Nanobody substitutions against a Catenovulum nucleotidyltransferase domain protein

The target is a polymerase beta nucleotidyltransferase domain-containing protein from Catenovulum.

Target sequence: MTQQTIQKIIQLASNNQEIEIVWLYGSRARNTARQHSDYDIAIAYKTFYSEKIKSTERIQEQQLNWQDELGYDIKLSLIDINQVPIYLAFSVIAEGKVIHSANEYRLIKEEQRIMNQYEFANKSAG

Starting nanobody, numbered sequentially along the chain: QVQLVESGGGLVQVGGSLRLSCVVSGSDFSLALVGWYRQAPGKRREMVADIFPSGSTKYAGSVKGRFTISRDNAKKTSYLQMNNVKPEDTGVYYCRLLYRGTYWGQGTQVTVSS

Backbone model:
Amino acid sequence: MTQQTIQKIIQLASNNQEIEIVWLYGSRARNTARQHSDYDIAIAYKTFYSEKIKSTERIQEQQLNWQDELGYDIKLSLIDINQVPIYLAFSVIAEGKVIHSANEYRLIKEEQRIMNQYEFANKSAG
Amino acid sequence: QVQLVESGGGLVQVGGSLRLSCVVSGSDFSLALVGWYRQAPGKRREMVADIFPSGSTKYAGSVKGRFTISRDNAKKTSYLQMNNVKPEDTGVYYCRLLYRGTYWGQGTQVTVSS
């Protein structure tokens, strides 16, 4: 069940050229998930929009489309890794799993961005 | 291909010291964020310490002042020096490497006894 759903998510991501990196995070990445736990998924998109509303609409539309493809017995939660607070983004890369990568250079750059922002946030806070 | 091997775990008396090592192969260690996590029986795995490529460090509040994380990029090794250990420090300690994905070692058991 869990592995079959993850494989379907990988397939959906592979069929969309705007999706560069996909992470599985949360309880399923930690292997502590229950049967009805969310599939917590983070995405790095190829195209950056200057308008925040366009980025928000994109991930929301993706959520609806993938939910339809996976069925409504599966609890799916998508985030855009570039649109979330730094502590959430850091938890994704620090404890999550890369399940799809169409651009290894982008993966390195996202990790560096998030690591650097997290490091600076910690210094500022204390 | 990427491998992390923890060592140095074992039995230690309350108030004692122990040094853990994590040797990394198959990755660009100097570019990676290295962390130590631990998991006690029946509890979630928790962050203990991180060391950034810059050398900056971050600690969980429960270990600050007692534990020290360090790295030796030439040996591709991270160390966790555990001083003044408490019973609460008992658990399996995992090394985590973050570079081009996230990788975990198999863990090393630390048991604190009175």
């Amino acid at each position: 069940m869990t592995q079959q759903t993850i494989q379907k998510i990988i397939q959906l991501a592979s069929n969309n050229q705007e999706i560069e990196i996909v992470w599985l995070y949360g309880s399923r990445a930690r292997n502590t998930a229950r049967q009805h736990s969310d599939y917590d998924i983070a995405i790095a998109y190829k195209t950056f929009y200057s308008e925040k509303i366009k980025s928000t609409e994109r991930i929301q539309e993706q959520q609806l489309n993938w939910q339809d493809e996976l069925g409504y017995d599966i609890k799916l939660s998508l985030i855009d890794i570039n649109q979330v607070p730094i502590y959430l983004a850091f938890s994704v890369i620090a404890e999550g799993k890369v399940i799809h990568s169409a651009n290894e250079y982008r993966l390195i750059k996202e990790e560096q961005r998030i690591m650097n922002q997290y490091e600076f946030a910690n210094k500022s806070a204390g | 291909q990427v491998q992390l091997v923890e060592s140095g775990g074992g039995l230690v008396q309350v108030g004692g010291s122990l040094r853990l090592s994590c040797v990394v192969s198959g990755s660009d260690f100097s570019l990676a964020l290295v962390g130590w996590y631990r998991q006690a029986p029946g509890k979630r795995r928790e962050m203990v310490a991180d060391i950034f490529p810059s050398g900056s460090t971050k600690y969980a509040g429960s270990v600050k002042g007692r534990f020290t994380i360090s790295r030796d990029n030439a040996k591709k090794t991270s160390y966790l020096q555990m001083n003044n250990v408490k019973p609460e420090d008992t658990g399996v300690y995992y090394c985590r490497l973050l570079y081009r994905g996230t990788y975990w070692g198999q863990g090393t058991q630390v048991t604190v006894s009175s």

All structures and binding effects described here come from computational prediction, and none is a laboratory measurement.

The first mutant changes nanobody Ser56 to Thr and Leu98 to Ile. Ser56 in CDR2 hydrogen bonds to target Glu119 and Lys123, while Leu98 in CDR3 rests against target Ile93 and Glu111. The modelled interface deteriorates sharply. No reliable binding position emerges, so contacts cannot explain why such conservative substitutions cost so much.

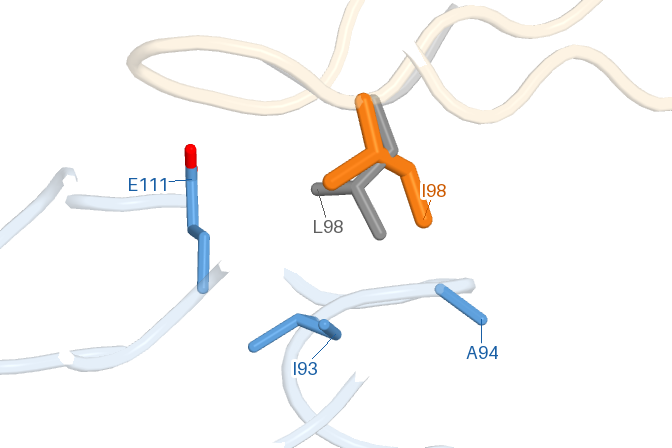
Leu98 to Ile, with the old side chain gray, the new one orange, and target Ile93, Ala94 and Glu111 blue. Each close-up shows one of several predicted models, with close polar atoms joined by dashes; the description keeps to bonds found in a majority of the models.

Again from the starting design, Ser56 to Thr is paired with Lys58 to Asn. Lys58, also in CDR2, lies against target Tyr118 and hydrogen bonds to Asn122. The pair is predicted to be beneficial and becomes the current lead. Thr56 keeps both hydrogen bonds and adds packing against target Lys123, while Asn58 only grazes lysine's former partners. The extra methyl group may help, as may removing a positive charge near Lys123.

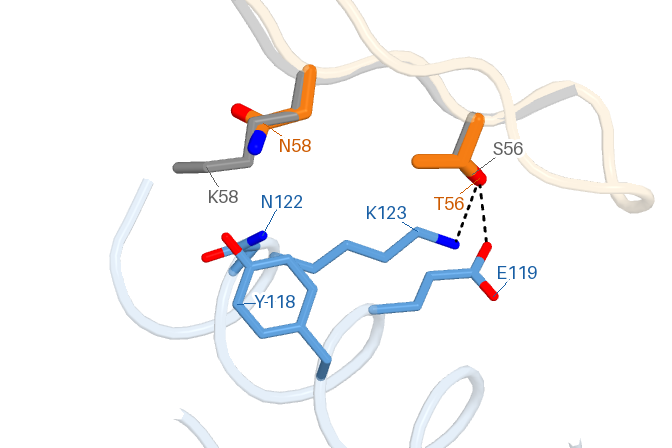
Ser56 to Thr and Lys58 to Asn beside target Tyr118, Glu119, Asn122 and Lys123.

Pro53 to Asp replaces a CDR2 residue that sits against target Met115. This is predicted to strengthen binding and is carried forward. Asp53 hardly reaches Met115, but nanobody Leu98 now packs there, and Asn58 gains a hydrogen bond to target Tyr118. Removing the rigid proline may let neighboring residues settle differently.

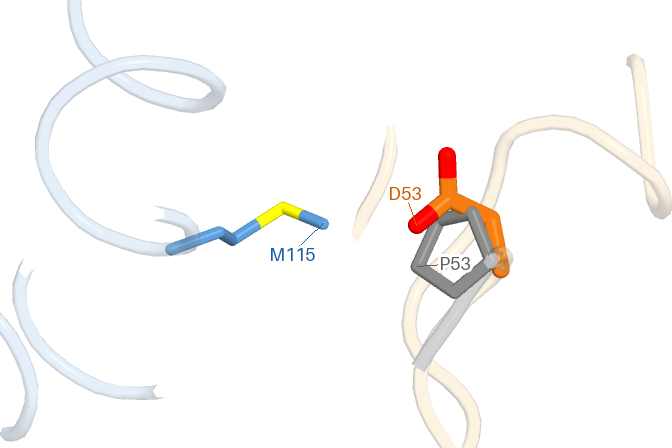
Pro53 to Asp next to target Met115.

In CDR3, Thr102 to Tyr alters a residue that hydrogen bonds to the backbone of target Ile93. The mutant is far inferior by the score. It has no dependable docked structure, possibly because a bulky ring cannot fit where threonine approaches the target backbone.

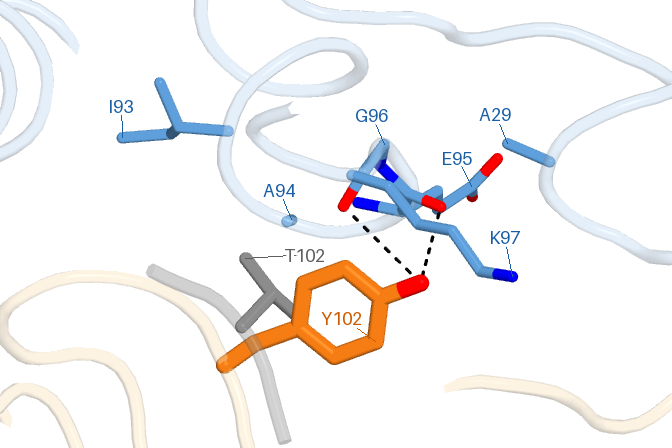
Thr102 to Tyr near target Ile93, Ala94, Glu95 and Gly96.

Phe52 to Glu replaces the CDR2 ring that covers target Met115, Tyr118 and Glu119. The substitution is predicted to be severely damaging. The nanobody adopts a different pose, with Glu52 against target Gln112. Lost aromatic packing is the likely cause, perhaps compounded by repulsion from Glu119.

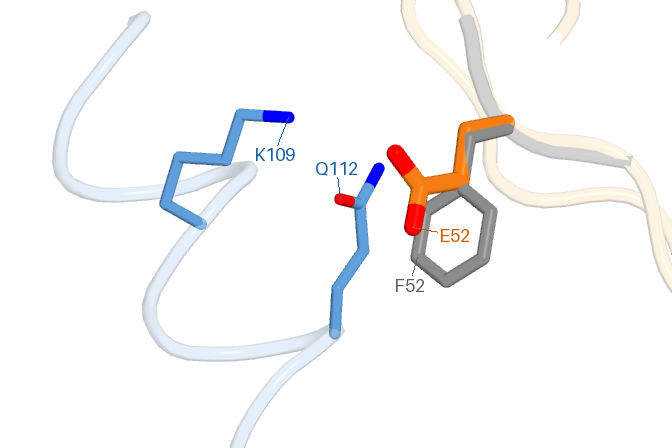
Phe52 to Glu with target Lys109 and Gln112, the old binder overlaid on the new pose.

Phe52 to Asn comes together with Arg100 to Met. Arg100 in CDR3 forms a salt bridge with target Glu104, leans on Ile108 and hydrogen bonds through its backbone to Glu111. Binding is predicted to weaken greatly, and no convincing complex forms. A ring and a complementary charge disappear together, so either loss could be responsible.

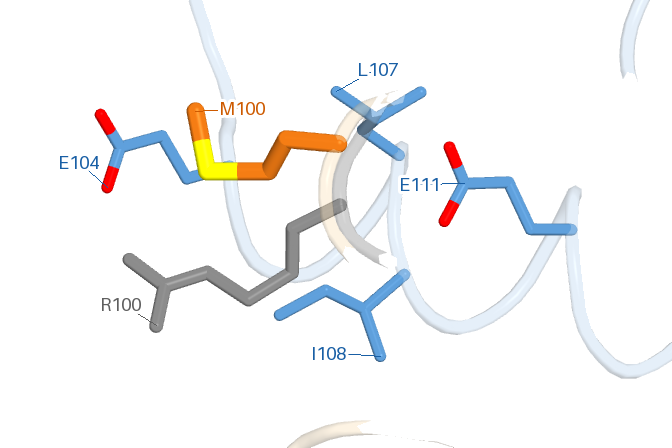
Arg100 to Met among target Glu104, Leu107, Ile108 and Glu111.

The next mutant carries Asp53 to Ile and Leu98 to Asn. Asp53 only skims target Met115, whereas Leu98 contacts Ile93, Glu111 and Met115. The pair is predicted to be strongly deleterious, and its placement is uncertain. A polar amide in a largely hydrophobic patch is a plausible culprit, though it is not tested alone.

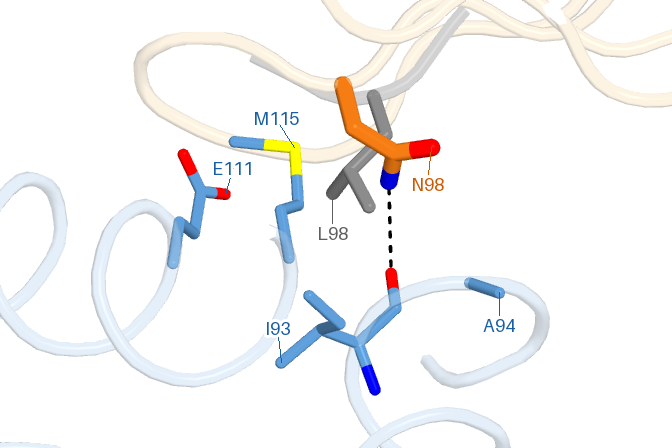
Leu98 to Asn facing target Ile93, Ala94, Glu111 and Met115.

Arg100 to Lys and Gly101 to Leu change adjacent CDR3 residues whose backbones both hydrogen bond to target Glu111. The modelled interface deteriorates badly, leaving no trustworthy pose. Lysine preserves the charge, so the loop may depend on arginine's shape or on glycine's small size and flexibility.

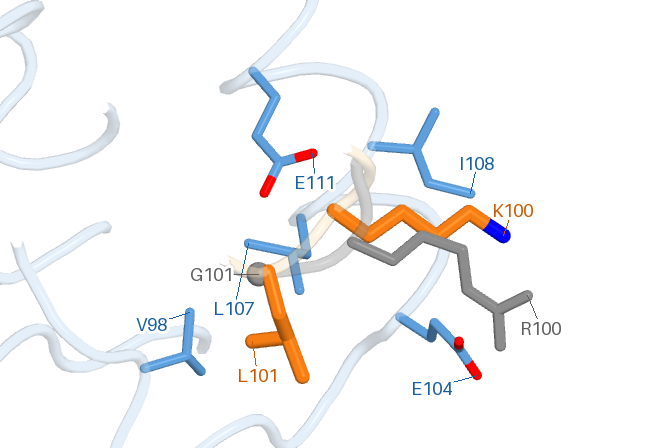
Arg100 to Lys and Gly101 to Leu, overlaid on the earlier pose, with target Val98, Glu104 and Glu111.

Leu31 to Arg, at a CDR1 position that brushes target Met115, is combined with Leu98 to Ile, at the contact with target Ile93, Glu111 and Met115. This mutant is superior by the score and becomes the current lead. Arg31 lightly touches target Ile108, Gln112 and Met115, and Ile98 keeps Ile93 and Glu111. Nanobody framework residue Arg45 gains a salt bridge to target Glu95, while Asn58 loses its bond to Tyr118. The salt bridge may contribute, but neither substitution can be credited alone. Thr56 and Ile98, predicted to be damaging together in the starting design, now coexist, so their effect seems to depend on the surrounding sequence.

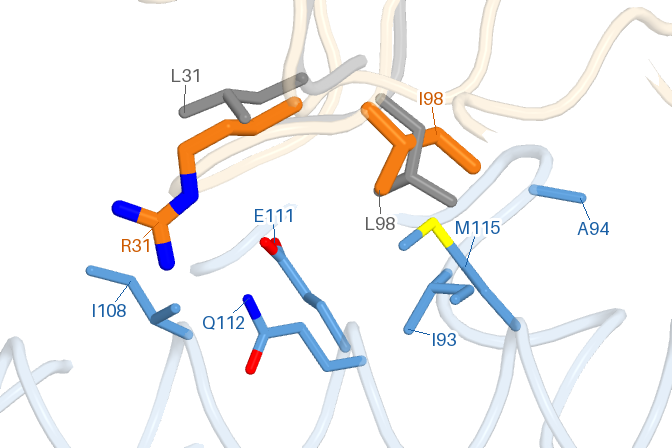
Leu98 to Ile and Leu31 to Arg with target Ile93, Ile108, Glu111, Gln112 and Met115.

Arg96 to Trp changes a CDR3 residue that contacts target Ala94 and hydrogen bonds to its backbone. Predicted binding weakens substantially. Trp96 retains both interactions and Ile98 also reaches Ala94, but the salt bridge from Arg45 to target Glu95 disappears. That loss may matter, although the contacts hardly explain so large a drop.

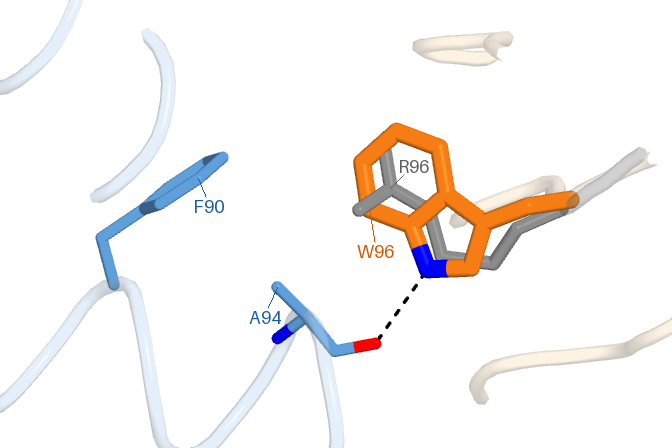
Arg96 to Trp beside target Phe90 and Ala94.

Phe52 to Lys puts a positive charge where the ring meets target Met115, Tyr118 and Glu119. It is predicted to be highly deleterious, with no settled binding mode. Since both charges fare poorly here, the missing ring is the simplest explanation.

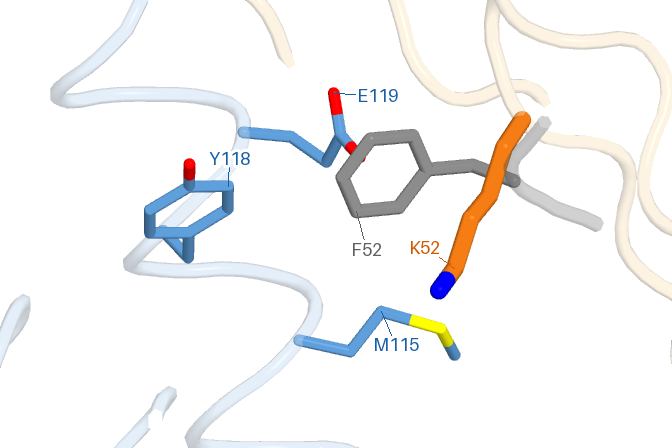
Phe52 to Lys against target Met115, Tyr118 and Glu119.

Ser54 to Tyr and Ile98 to Ala alter a CDR2 hydrogen bond partner of target Glu119 and the CDR3 contact with Ile93 and Glu111. By the score, the result is much inferior to the current lead. It cannot be docked with confidence. Tyrosine may crowd the target helix, or alanine may leave a cavity.

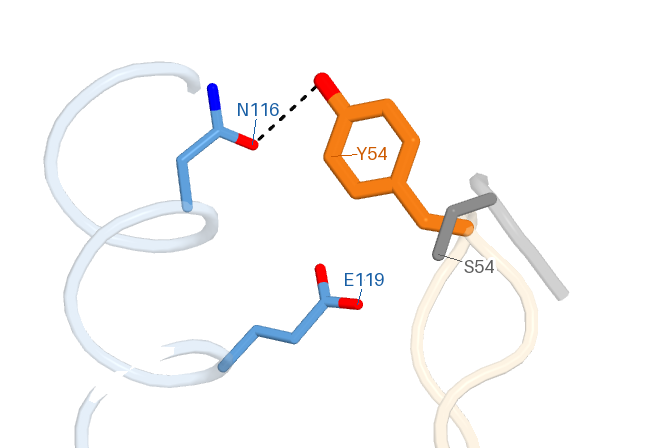
Ser54 to Tyr near target Asn116 and Glu119.

Asp50 to Trp is paired with Gly101 to Arg. Asp50 in CDR2 makes only glancing contact with target Phe90, and the Gly101 backbone bonds to target Glu111. The combination is predicted to be very damaging. No clear pose results, and steric crowding from either larger side chain is a reasonable guess.

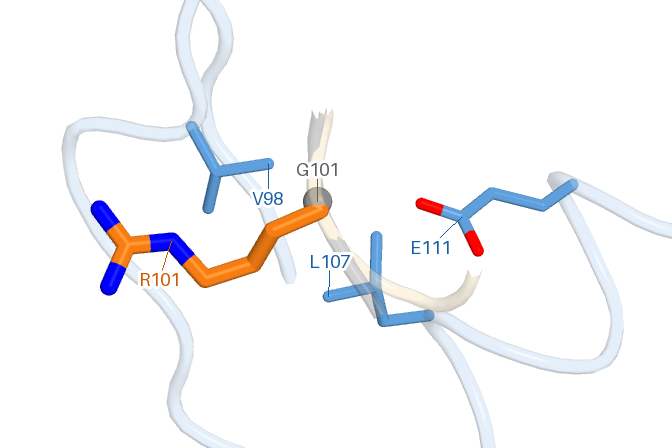
Gly101 to Arg, overlaid on the earlier pose, with target Val98, Leu107 and Glu111.

Leu33 to Ile reshapes the CDR1 side chain nestled against target Phe90 and Met115. The modelled interface deteriorates drastically and loses its defined orientation. Size and hydrophobicity scarcely change, which suggests that branching next to the backbone fits poorly here.

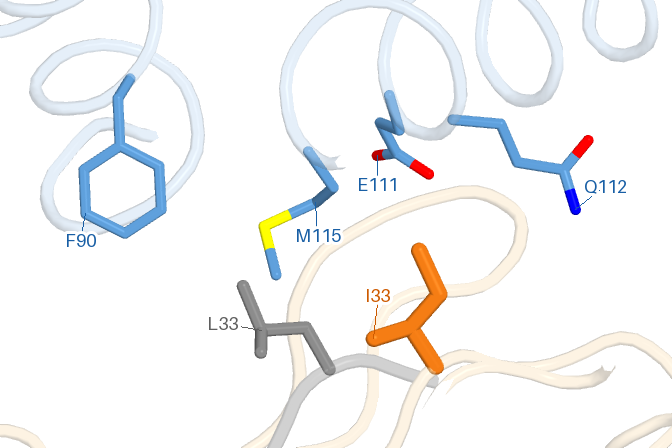
Leu33 to Ile with target Phe90, Glu111, Gln112 and Met115.

Thr56 to Arg accompanies the reversion of Ile98 to Leu. In the current lead, Thr56 hydrogen bonds to target Glu119 and lies against Lys123, while Ile98 meets Ile93 and Glu111. Together they are predicted to weaken binding markedly. Leu98 regains target Met115 and Asn58 its bond to Tyr118, but Arg56 sits near the positive Lys123. The nanobody also loses the Arg45 salt bridge and the Arg96 hydrogen bond. Because earlier leads carry Leu98, repulsion at position 56 is the likelier cause.

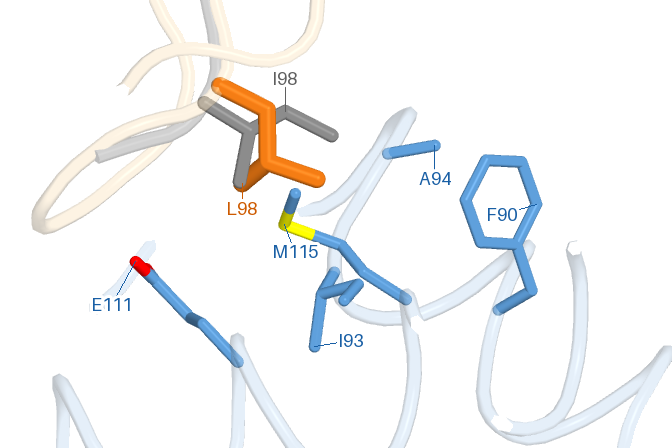
Ile98 to Leu among target Phe90, Ile93, Glu111 and Met115.

Arg31 to Lys and Phe52 to Leu modify a light CDR1 contact and the ring lying across target Met115, Tyr118 and Glu119. The mutant is far inferior by the score. Lys31 makes no stable contact, and Leu52 keeps Met115 and Glu119 but misses Tyr118. Nanobody Leu33 also loses target Phe90, and framework Tyr37 and Arg45 lose target Glu95. Hydrophobicity alone may be insufficient at position 52, though Lys31 could share the blame.

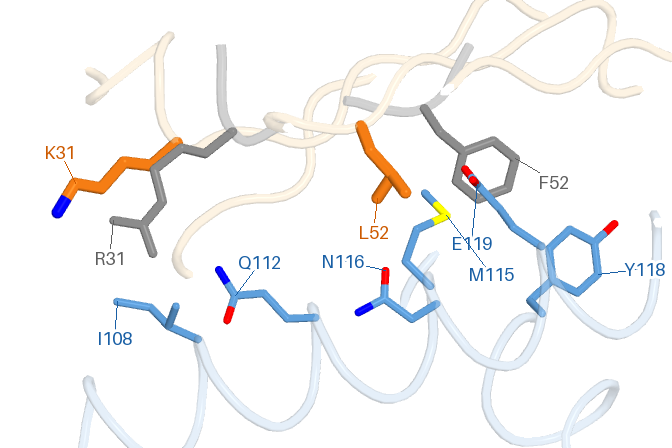
Phe52 to Leu and Arg31 to Lys with target Ile108, Gln112, Met115, Tyr118 and Glu119.

Phe52 to Gln replaces the same ring, alongside Tyr99 to His at a CDR3 contact with target Ile108. A strongly deleterious effect is predicted, without a credible bound structure. Both new side chains are smaller and more polar, so reduced hydrophobic packing is a likely reason.

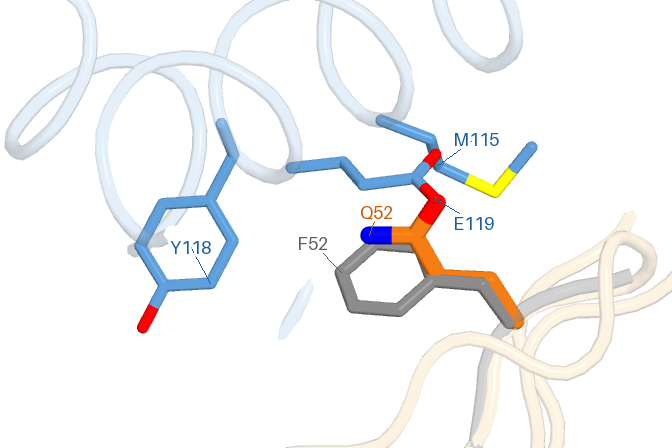
Phe52 to Gln, overlaid on the earlier pose, with target Met115, Tyr118 and Glu119.

Ser54 to Asp and Asn58 to Arg change the serine bonded to target Glu119 and a marginal contact with target Tyr118 and Asn122. The modelled interface deteriorates severely. The nanobody binds differently in the model, with Asp54 lacking a steady partner and Arg58 lying against target Gln4 and Leu70, bonded to the latter's backbone. Repulsion between Asp54 and Glu119 may disfavor the original site.

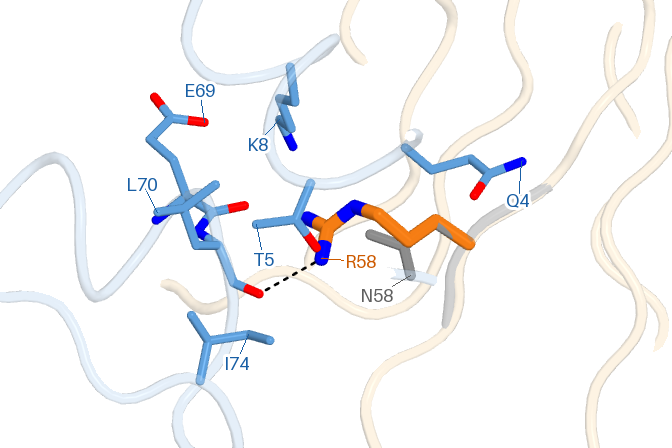
Asn58 to Arg with target Gln4, Lys8, Glu69 and Leu70, the old binder overlaid on the new pose.

The best design overall carries Leu31 to Arg, Pro53 to Asp, Ser56 to Thr, Lys58 to Asn and Leu98 to Ile. It is far superior to the start by the score, and its interface is confidently predicted.

Final sequence: QVQLVESGGGLVQVGGSLRLSCVVSGSDFSRALVGWYRQAPGKRREMVADIFDSGTTNYAGSVKGRFTISRDNAKKTSYLQMNNVKPEDTGVYYCRLIYRGTYWGQGTQVTVSS

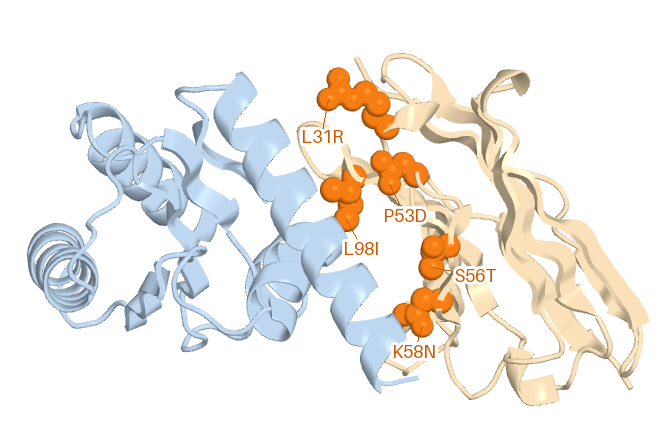
The final complex, with the target pale blue, the nanobody pale orange and the substituted side chains as orange spheres.

The predictions favor a binder that covers target Phe90, Ile93, Met115 and Tyr118 with well-fitted hydrophobic side chains: leucine at 33, phenylalanine at 52, and isoleucine or leucine at 98, depending on context. Beside these, they favor small hydroxyl residues at 54 and 56 facing target Glu119. In CDR3 they favor keeping Arg96 and Thr102 against the target backbone at Ala94 and Ile93, Tyr99 on Ile108, Arg100 paired with Glu104, and Gly101 bonded to Glu111. Framework Tyr37, Arg45 and Trp104 complete the modelled interface around target Glu95.

Predicted gains come from mutants that change the lightly engaged positions 31, 53 and 58, sometimes with conservative substitutions at 56 or 98. The predictions disfavor replacing Phe52, Leu33 or Arg96 with the residues tried, and adding bulk at 102. Less certainly, since the evidence comes from paired substitutions, they also disfavor bulk at 101, a small or polar residue at 98, and like charges beside target Glu119 or Lys123.